Engineer: The target is an Ovate family protein from Brassica carinata, and the site spans helices and adjoining loops. The binder is a nanobody, numbered sequentially rather than by an antibody scheme.

Target sequence: MPQGRVVGCSRSKRKRKEVDPFVEVYVARNEILKEKNRLFEKMVQMMERDHTHRVEHVVKVLNELPGVVKWSPFHIAALEHLIADLANRQGFMAFSSVDDKISYLEHRIGIKLSGGLKCS

Starting binder: EVQLVESGGGLVQPGGSLRLSCTASGMSSVILFYGWYRQAPGNQRELAATISDDGSTWYADSVKGRFTISRDKNTVYLQMNSLKPEDTAVYYCHLLTRSRSPGFRFYWGQGTQVTVSS

The two are predicted to dock like this:
């Protein structure tokens, strides 16, 4: 007498739906929060990059370099170089040290801070 | 648009004097400095003298004690005394302005010839 029909076979479709609806909402909410945090972080980076390379900020950094005499030939040439192009400001600001910033300018403008001409 | 007009150049004998002037017009900007540059034949343009908005001056060693830069409103002057043949050059007015828009700007004059010859 066959008495052992498996009743649970029709339940396999429910196992595919075992993901708790609250778990699905929780996971979706966390992904939204992660994406919002990533976008905010990217926005802050873009704002900081914009400020760092603004003409007025870069001119301030130039004027604070030791040995740069206001309105000297070096100072005027450096101003002209930095005002002319964003790429020039990016190049200058990429150096973190004062000495490297000065060396970059000496190379680009062809004037040494000590008053001699550098190689053109 | 800012425009620069230089004048006062000419021919002068050694030991003579000339007074250059440069008038800036079309101004809605603050002038941060005026400069006089010069370029002799076959040479690179060089800075001779500057005057800033606070009245501070700078002079190249080759002109110290002989040249005097001054300003009155939108006009800059270069008084050149004890002129030498080596002062022969085209003299250019140069200035830096600041405004809200377009911000910092450099301008050049067209140049005025100074010739020191016996």
């Amino acid at each position: 007498m066959p008495q052992g029909r498996v009743v649970g076979c029709s339940r396999s479709k429910r196992k595919r739906k075992e993901v708790d609806p609250f778990v699905e909402v929780y996971v979706a909410r966390n992904e939204i929060l992660k994406e919002k945090n990533r976008l905010f972080e990217k926005m802050v980076q873009m704002m900081e990059r914009d400020h760092t390379h603004r003409v007025e900020h870069v001119v301030k950094v130039l004027n604070e370099l030791p040995g740069v005499v206001k309105w000297s030939p070096f100072h005027i040439a450096a101003l002209e170089h930095l005002i002319a192009d964003l790429a020039n400001r990016q190049g200058f600001m990429a150096f973190s040290s004062v000495d490297d910033k000065i060396s970059y300018l000496e190379h680009r403008i062809g004037i040494k801070l000590s008053g001699g001409l550098k190689c053109s | 648009e800012v425009q620069l007009v230089e004048s006062g150049g000419g021919l002068v004998q050694p030991g003579g004097s000339l007074r250059l002037s440069c008038t800036a017009s079309g101004m809605s900007s603050v002038i941060l400095f005026y400069g006089w540059y010069r370029q002799a034949p076959g040479n690179q343009r060089e800075l001779a003298a500057t005057i800033s908005d606070d009245g501070s001056t700078w002079y190249a060693d080759s002109v110290k004690g002989r040249f005097t830069i001054s300003r009155d409103k939108n006009t800059v002057y270069l008084q050149m005394n004890s002129l030498k043949p080596e002062d022969t050059a085209v003299y250019y007015c140069h200035l830096l302005t600041r405004s809200r828009s377009p911000g910092f700007r450099f301008y050049w004059g067209q140049g005025t010839q100074v010739t020191v010859s016996s």

Analyst: Every structure and binding effect here is computed, not measured.

Engineer: The first candidate is Thr50Ile/Ser52Tyr/His94Lys/Phe106Lys. In the binder's CDR2, Thr50 grazes target Trp71 and Ile76, and Ser52 rests against Trp71. In CDR3, His94 grazes target Glu80, while Phe106 covers Ile76, Leu79, Glu80 and Ile83. What does this do to affinity?

Analyst: It sharply reduces predicted affinity, leaving no reliable pose. Lysine probably suits Phe106's largely hydrophobic patch poorly, though any of the four mutations could contribute.

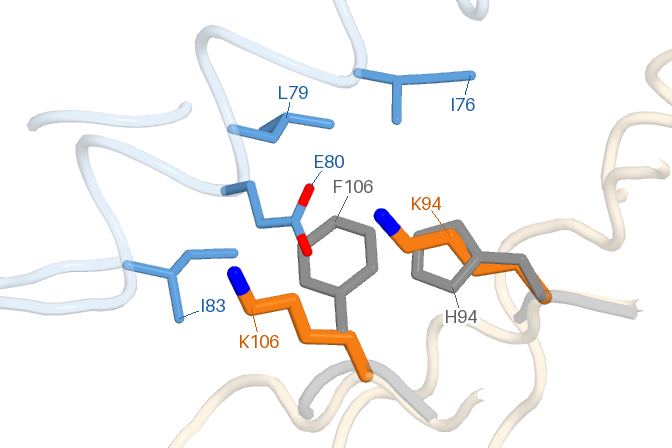
Phe106Lys and His94Lys overlaid on the starting pose near target Ile76, Leu79, Glu80 and Ile83, with old side chains gray, new ones orange and target residues blue. Here and below, any dashes link polar atoms that lie close in one sampled model; the text goes by what most predictions agree on, which may be fewer bonds.

Engineer: Ser52Asp changes only the serine against target Trp71. I claim it binds better than its parent, the best design so far. Agree or disagree?

Analyst: Disagree; predicted binding is about equal. Aspartate keeps the packing and hydrogen-bonds to Trp71, perhaps only repaying the cost of stripping water from its charge. Serine stays.

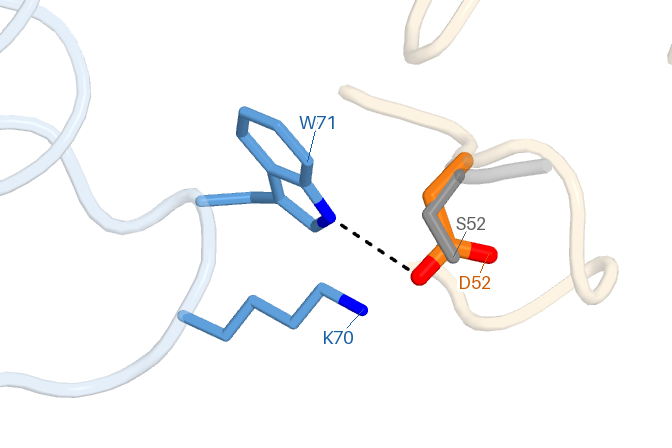
Ser52Asp beside target Lys70 and Trp71.

Engineer: In Ser56Thr/Pro102Asp/Gly103Asp/Phe104Trp, only Phe104 starts with steady contacts, on target Val55 and Ile83. Is this an upgrade?

Analyst: Yes, a large predicted upgrade, and it becomes the parent. The broader Trp104 also reaches target Glu56 and Val59. Asp102 lies against target Arg54 and Val55 and hydrogen-bonds to the Val55 and Glu56 backbone, plausibly capping a helix despite Glu56's nearby negative charge. Thr56 and Asp103 make no steady contact, but no mutation's contribution is isolated.

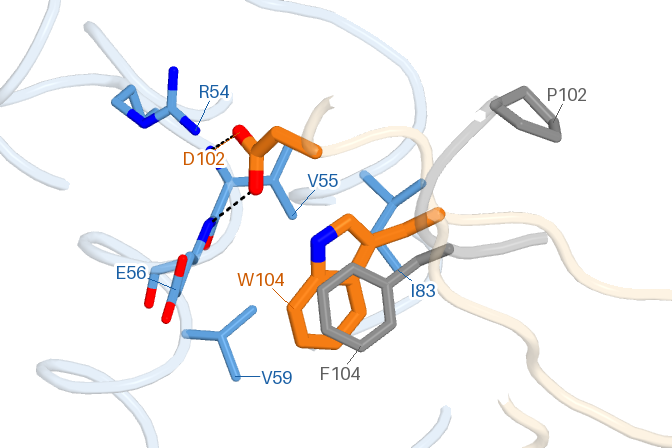
Phe104Trp and Pro102Asp with target Arg54, Val55, Glu56, Val59 and Ile83.

Engineer: Phe33Gln/Asp102Gly replaces a CDR1 ring on target Trp71 and Ile76, along with that backbone-binding aspartate. Does it sacrifice binding strength?

Analyst: Yes, a great deal in the prediction, and no dependable pose emerges. Losing hydrophobic cover and side-chain hydrogen bonds together may loosen both parts of the interface.

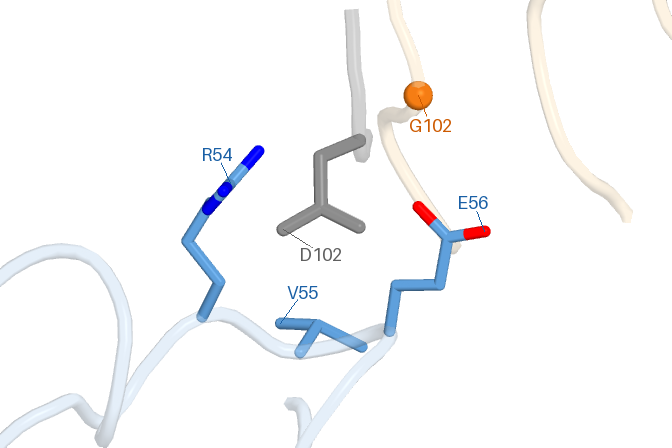
Asp102Gly beside target Arg54, Val55 and Glu56.

Engineer: Ser52Ile/Trp104Glu changes the serine on target Trp71 and the tryptophan across Val55, Glu56, Val59 and Ile83. What's the effect?

Analyst: Negative, and predicted to be strongly so. The binder cannot be placed confidently, but glutamate would presumably face hydrophobic side chains and a like charge.

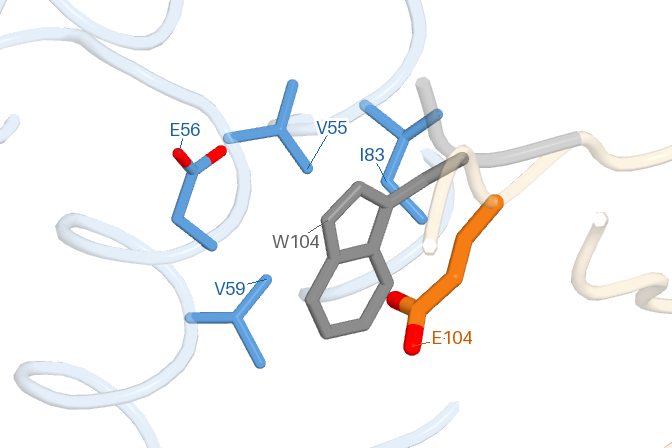
Trp104Glu with target Val55, Glu56, Val59 and Ile83.

Engineer: Consider Phe33Gln/Leu96Phe/Asp102Ser/Phe106Val. Phe33 and CDR3's Leu96 touch target Trp71, Asp102 holds the target backbone, and Phe106 covers the patch around target Leu79. How would binding shift?

Analyst: It would be expected to weaken greatly. With no trustworthy pose the cause is uncertain, although Gln33 and Val106 both offer less hydrophobic surface.

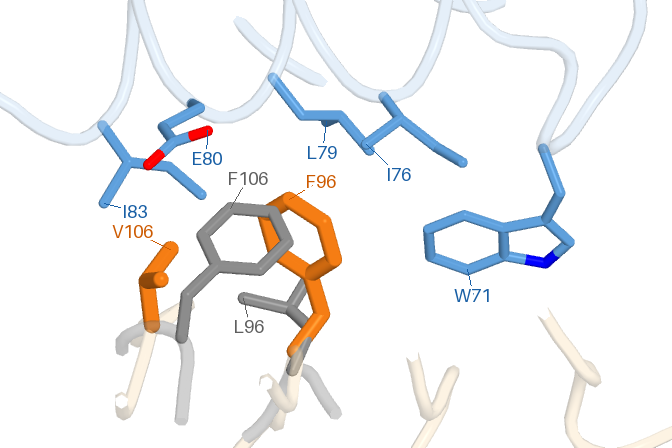
Leu96Phe and Phe106Val with target Trp71, Ile76, Leu79, Glu80 and Ile83.

Engineer: Asp102Met alone removes the carboxylate that binds the backbone of target Val55 and Glu56. What happens to affinity?

Analyst: Predicted affinity falls. Methionine merely leans on Glu56, and a salt bridge from binder Asp54 to target Lys70 also disappears. The backbone bonds seem worth more than relief from repulsion with Glu56.

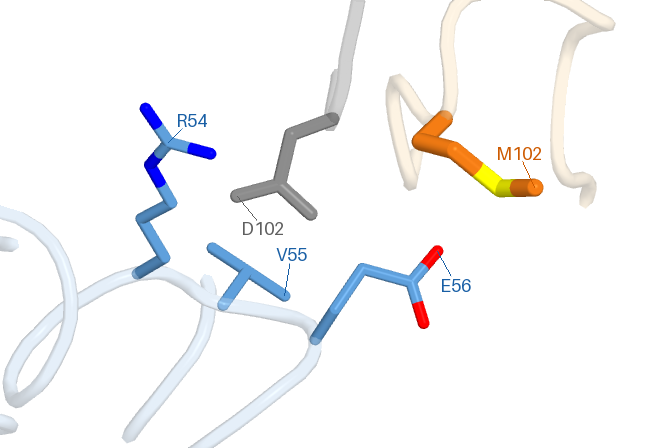
Asp102Met beside target Arg54, Val55 and Glu56.

Engineer: Phe33Ile/Ser52Phe/Asp102Asn/Trp104Leu changes two residues on target Trp71 and two on Val55 and its neighbors. Suppose I call it a better binder. Do you agree?

Analyst: I disagree; it is predicted to bind far worse. No convincing pose is available to explain why, though leucine would probably cover less target than Trp104 does.

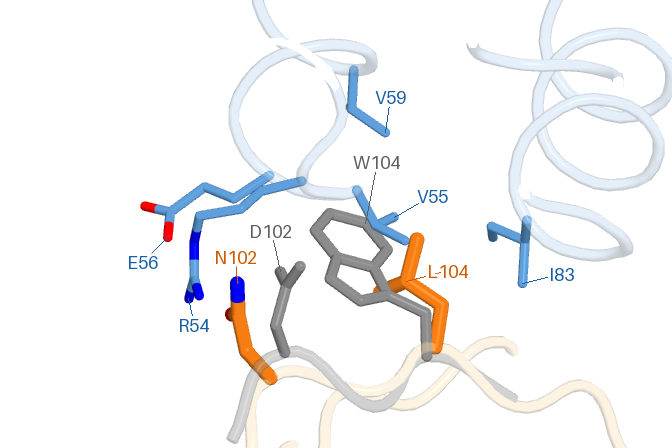
Asp102Asn and Trp104Leu overlaid on the parent's pose near target Arg54, Val55, Glu56, Val59 and Ile83.

Engineer: Trp104Lys replaces just the ring spanning target Val55, Glu56, Val59 and Ile83. Is that an upgrade?

Analyst: No, a large predicted downgrade. Lysine only brushes Val55 and Ile83. Binder Asp102 loses target Arg54 and its bond to Val55, and framework Leu47 loses target Ile76. The tryptophan appears both to cover a hydrophobic patch and to steady other contacts.

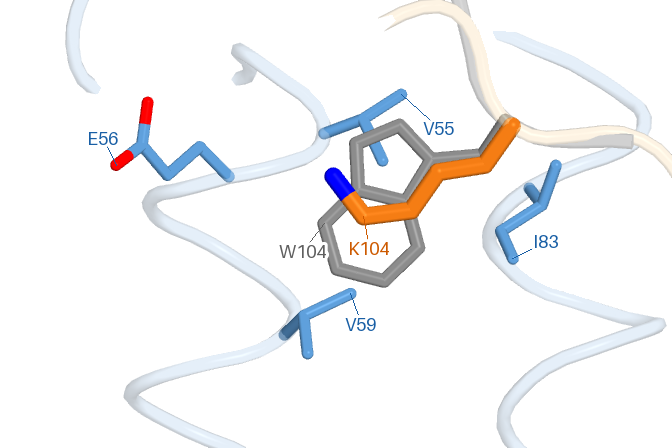
Trp104Lys with target Val55, Glu56, Val59 and Ile83.

Engineer: Ser52Arg/Asp102Asn enlarges the residue on target Trp71 and neutralizes the one bonded to Val55 and Glu56. Does it sacrifice strength?

Analyst: Yes, computed strength drops steeply. Arg52 still meets Trp71, but Asn102 bonds only to Glu56. In CDR2, Thr50 loses its bond to the target's Trp71 backbone, Asp54 its bridge to Lys70, and Trp58 its contact with Ser72. Arginine may crowd that loop, while asparagine may cap the helix less well.

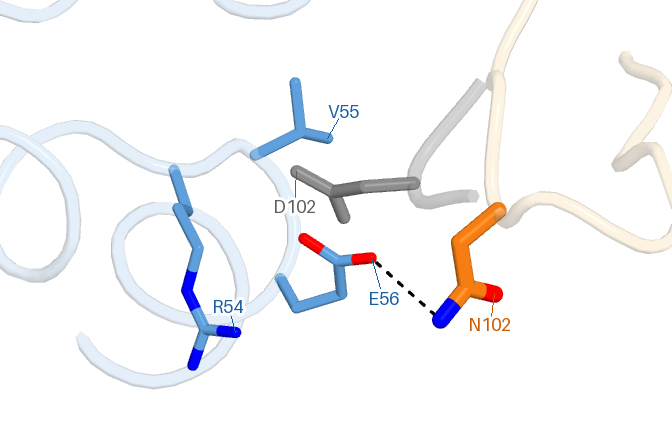
Asp102Asn beside target Arg54, Val55 and Glu56.

Engineer: Phe33Tyr/Ser52Ala/Leu96Ile/Asp102Glu makes conservative changes to three residues on target Trp71 and to the backbone-binding aspartate. The effect?

Analyst: Negative, as modelled. Tyr33 and Ala52 keep their contacts, while Ile96 shifts to target Leu79. Binder Glu102 and Arg98 gain salt bridges to target Arg54 and Glu56, respectively, but the Lys70 bridge goes, as do the backbone bonds from binder positions 102 and 50. The new charge pairs apparently cannot make up the difference.

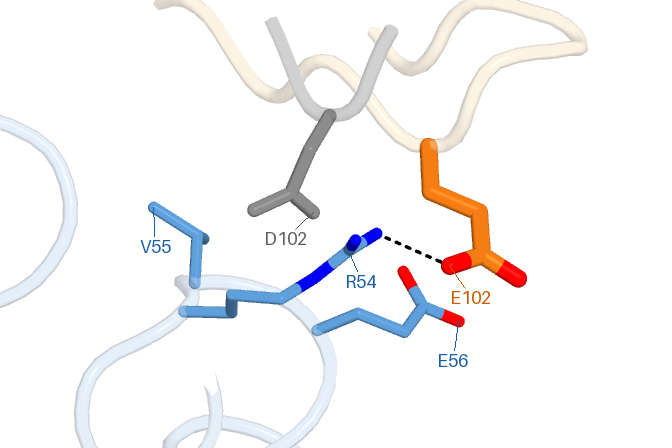
Asp102Glu beside target Arg54, Val55 and Glu56.

Engineer: Phe33Ala/Asp102Val removes the ring on target Trp71 and Ile76 and the carboxylate at Val55 and Glu56. How would binding move?

Analyst: It would likely weaken a lot, by the prediction. Ala33 reaches only Trp71, and Val102 touches Glu56 without hydrogen bonding. Both losses plausibly contribute.

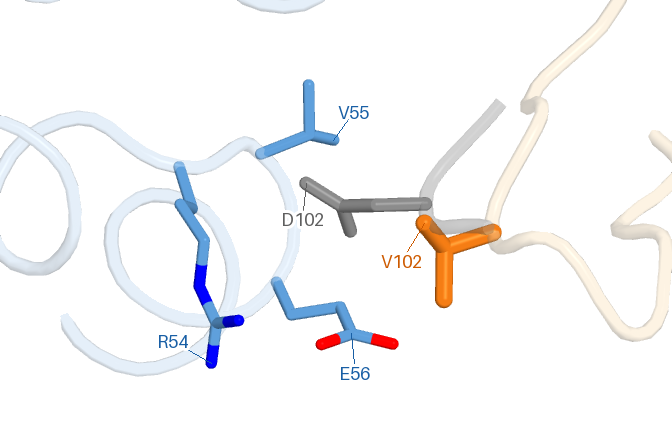
Asp102Val beside target Arg54, Val55 and Glu56.

Engineer: Phe33Met/Asp102Phe puts larger replacements at those same two contact points. What does it do to affinity?

Analyst: It reduces predicted affinity. Met33 retains target Trp71 and Ile76, whereas Phe102 only rests on target Glu56. That resembles Asp102Met, so the missing backbone bonds are the likelier cause.

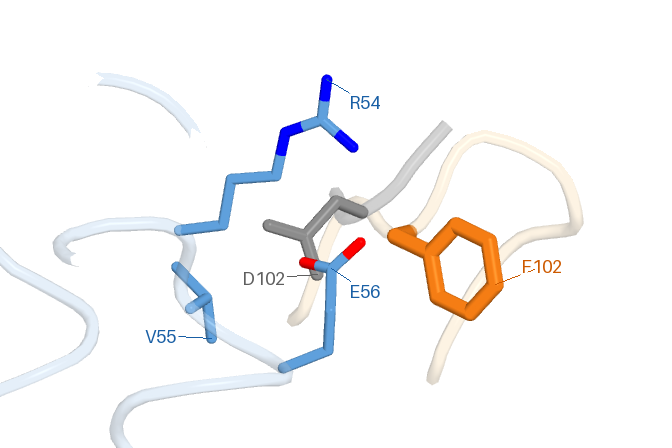
Asp102Phe beside target Arg54, Val55 and Glu56.

Engineer: Leu96Ile swaps the leucine against target Trp71 for its isomer. My claim is that it beats the parent. Agree or disagree?

Analyst: Disagree; modelled binding is far worse. Isoleucine only skims target Trp71 and Ile76. Binder Thr50 loses its backbone bond, Leu47 loses target Ile76, and Asp102 loses target Arg54. Branching nearer the backbone may disturb how the whole binder sits.

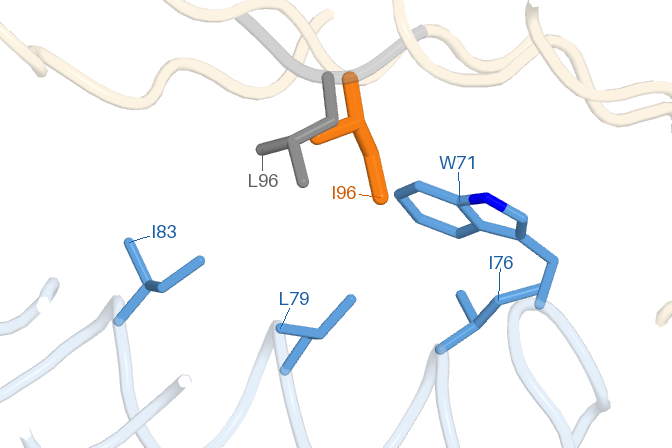
Leu96Ile with target Trp71, Ile76, Leu79 and Ile83.

Engineer: Leu32Ile makes the same swap in CDR1, where the parent's leucine hardly reaches target Trp71. Is it an upgrade?

Analyst: Yes, a predicted upgrade, and it becomes the parent. Ile32 also makes only glancing contact, but binder Ser52 gains a hydrogen bond to Trp71. The benefit may be indirect, through a small adjustment of neighboring loops.

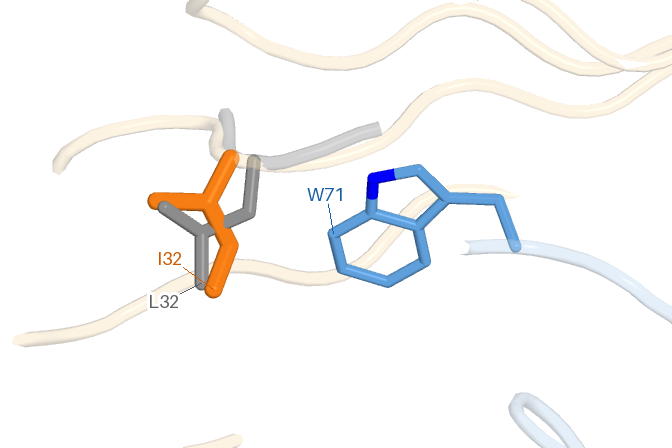
Leu32Ile beside target Trp71.

Engineer: Take Ser52Asp/Asp53Glu/Thr97Ser/Asp102Gly. Ser52 bonds to target Trp71, binder Asp53 and Thr97 lack steady contacts, and Asp102 now adds a salt bridge with target Arg54 to its backbone bonds. Is strength sacrificed?

Analyst: Yes, heavily, according to the prediction. Asp52 keeps the Trp71 bond and takes over the target Lys70 bridge from binder Asp54. Binder Ile32 gains packing on Trp71 as Leu96 loses it. Gly102 makes no steady contact, which is probably the main cost.

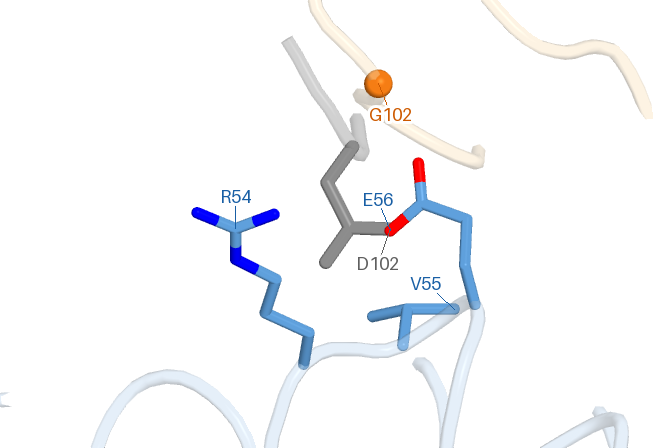
Asp102Gly near target Arg54, Val55 and Glu56.

Engineer: In Ser52Phe/Asp54Gln/His94Asp/Arg100Trp, the first two original residues bond to target Trp71 and Lys70, and the other two graze target Glu80 and Arg54. What's the effect, briefly?

Analyst: Strongly negative for predicted binding, with no credible pose. Phenylalanine might crowd Trp71 and Asp94 might repel Glu80, but neither explanation is isolated.

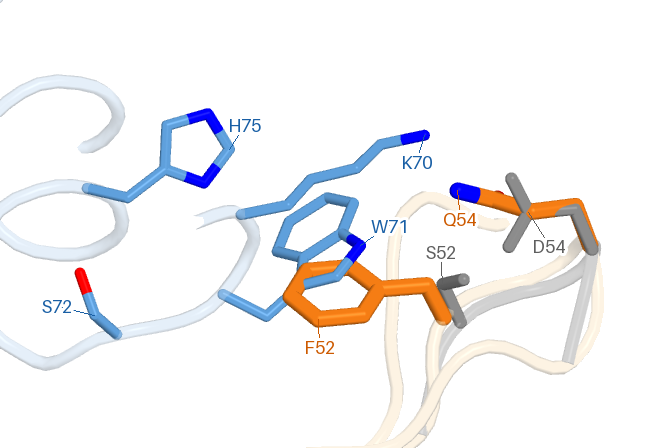
Ser52Phe and Asp54Gln overlaid on the parent's pose near target Lys70, Trp71, Ser72 and His75.

Engineer: Phe33Ile alone replaces the ring on target Trp71 and Ile76. How would binding shift?

Analyst: It would be expected to weaken. Ile33 keeps both partners and binder Ile32 settles against Trp71, but binder Leu96 loses Trp71 and Leu47 loses Ile76. The branched shape may fit less well among its neighbors.

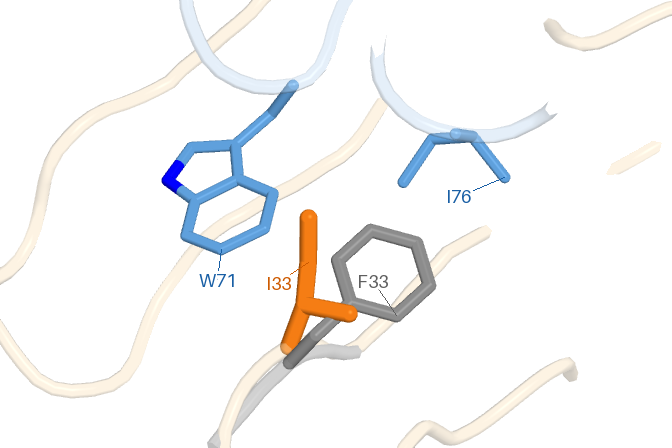
Phe33Ile beside target Trp71 and Ile76.

Engineer: Phe33Met/Ser52Asp changes that same ring and the serine bonded to target Trp71. What does it do to affinity?

Analyst: It raises predicted affinity, and both mutations are kept. Met33 holds target Trp71 and Ile76, and binder Ile32 closes onto Trp71. Asp52 bonds to Trp71 and pairs with target Lys70, although binder Asp54 and Asp102 lose their salt bridges. Flexible packing and the new charge pair may cooperate. Ser52Asp alone is neutral in the starting design, so neither mutation earns sole credit.

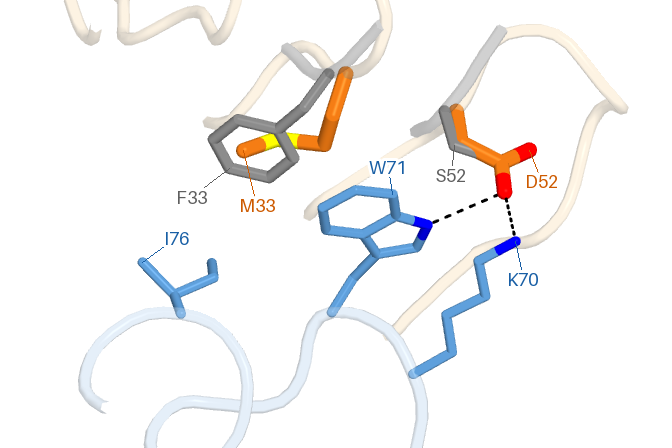
Phe33Met and Ser52Asp with target Lys70, Trp71 and Ile76.

Engineer: Which design is best overall?

Analyst: That candidate, carrying Leu32Ile/Phe33Met/Ser52Asp/Ser56Thr/Pro102Asp/Gly103Asp/Phe104Trp. It is predicted to bind far better than the start, with a confidently modelled interface.

Final binder: EVQLVESGGGLVQPGGSLRLSCTASGMSSVIIMYGWYRQAPGNQRELAATIDDDGTTWYADSVKGRFTISRDKNTVYLQMNSLKPEDTAVYYCHLLTRSRSDDWRFYWGQGTQVTVSS

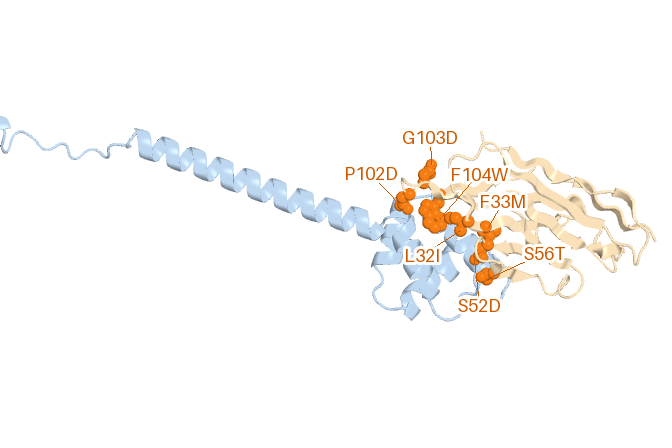
The final complex, with the target pale blue, the binder pale orange and side chains that differ from the start as orange spheres.

Engineer: What does this target want from a binder?

Analyst: On the target's helices, the predictions favor large aromatics: binder Trp104 over Val55, Val59 and Ile83, and Phe106 over Ile76, Leu79 and Ile83, though Phe106 is never changed alone. They also favor Asp102 against the backbone of target Val55 and Glu56. Every candidate that replaces this aspartate fares worse, even with asparagine or glutamate, although only methionine is tried by itself.

Around target Trp71, they favor hydrophobic side chains of particular shapes, namely binder Ile32, Met33 and Leu96, with Met33 accompanied by Asp52, which reaches target Lys70. Binder Thr50 supplies a backbone bond, while Leu47 and Trp58 cover target Pro73.

The predictions argue against charge at binder position 104, isoleucine at 33 or 96 and, on evidence from combined mutations only, bulk at 52. Extra salt bridges appear to be a poor trade when they cost backbone hydrogen bonds and close packing.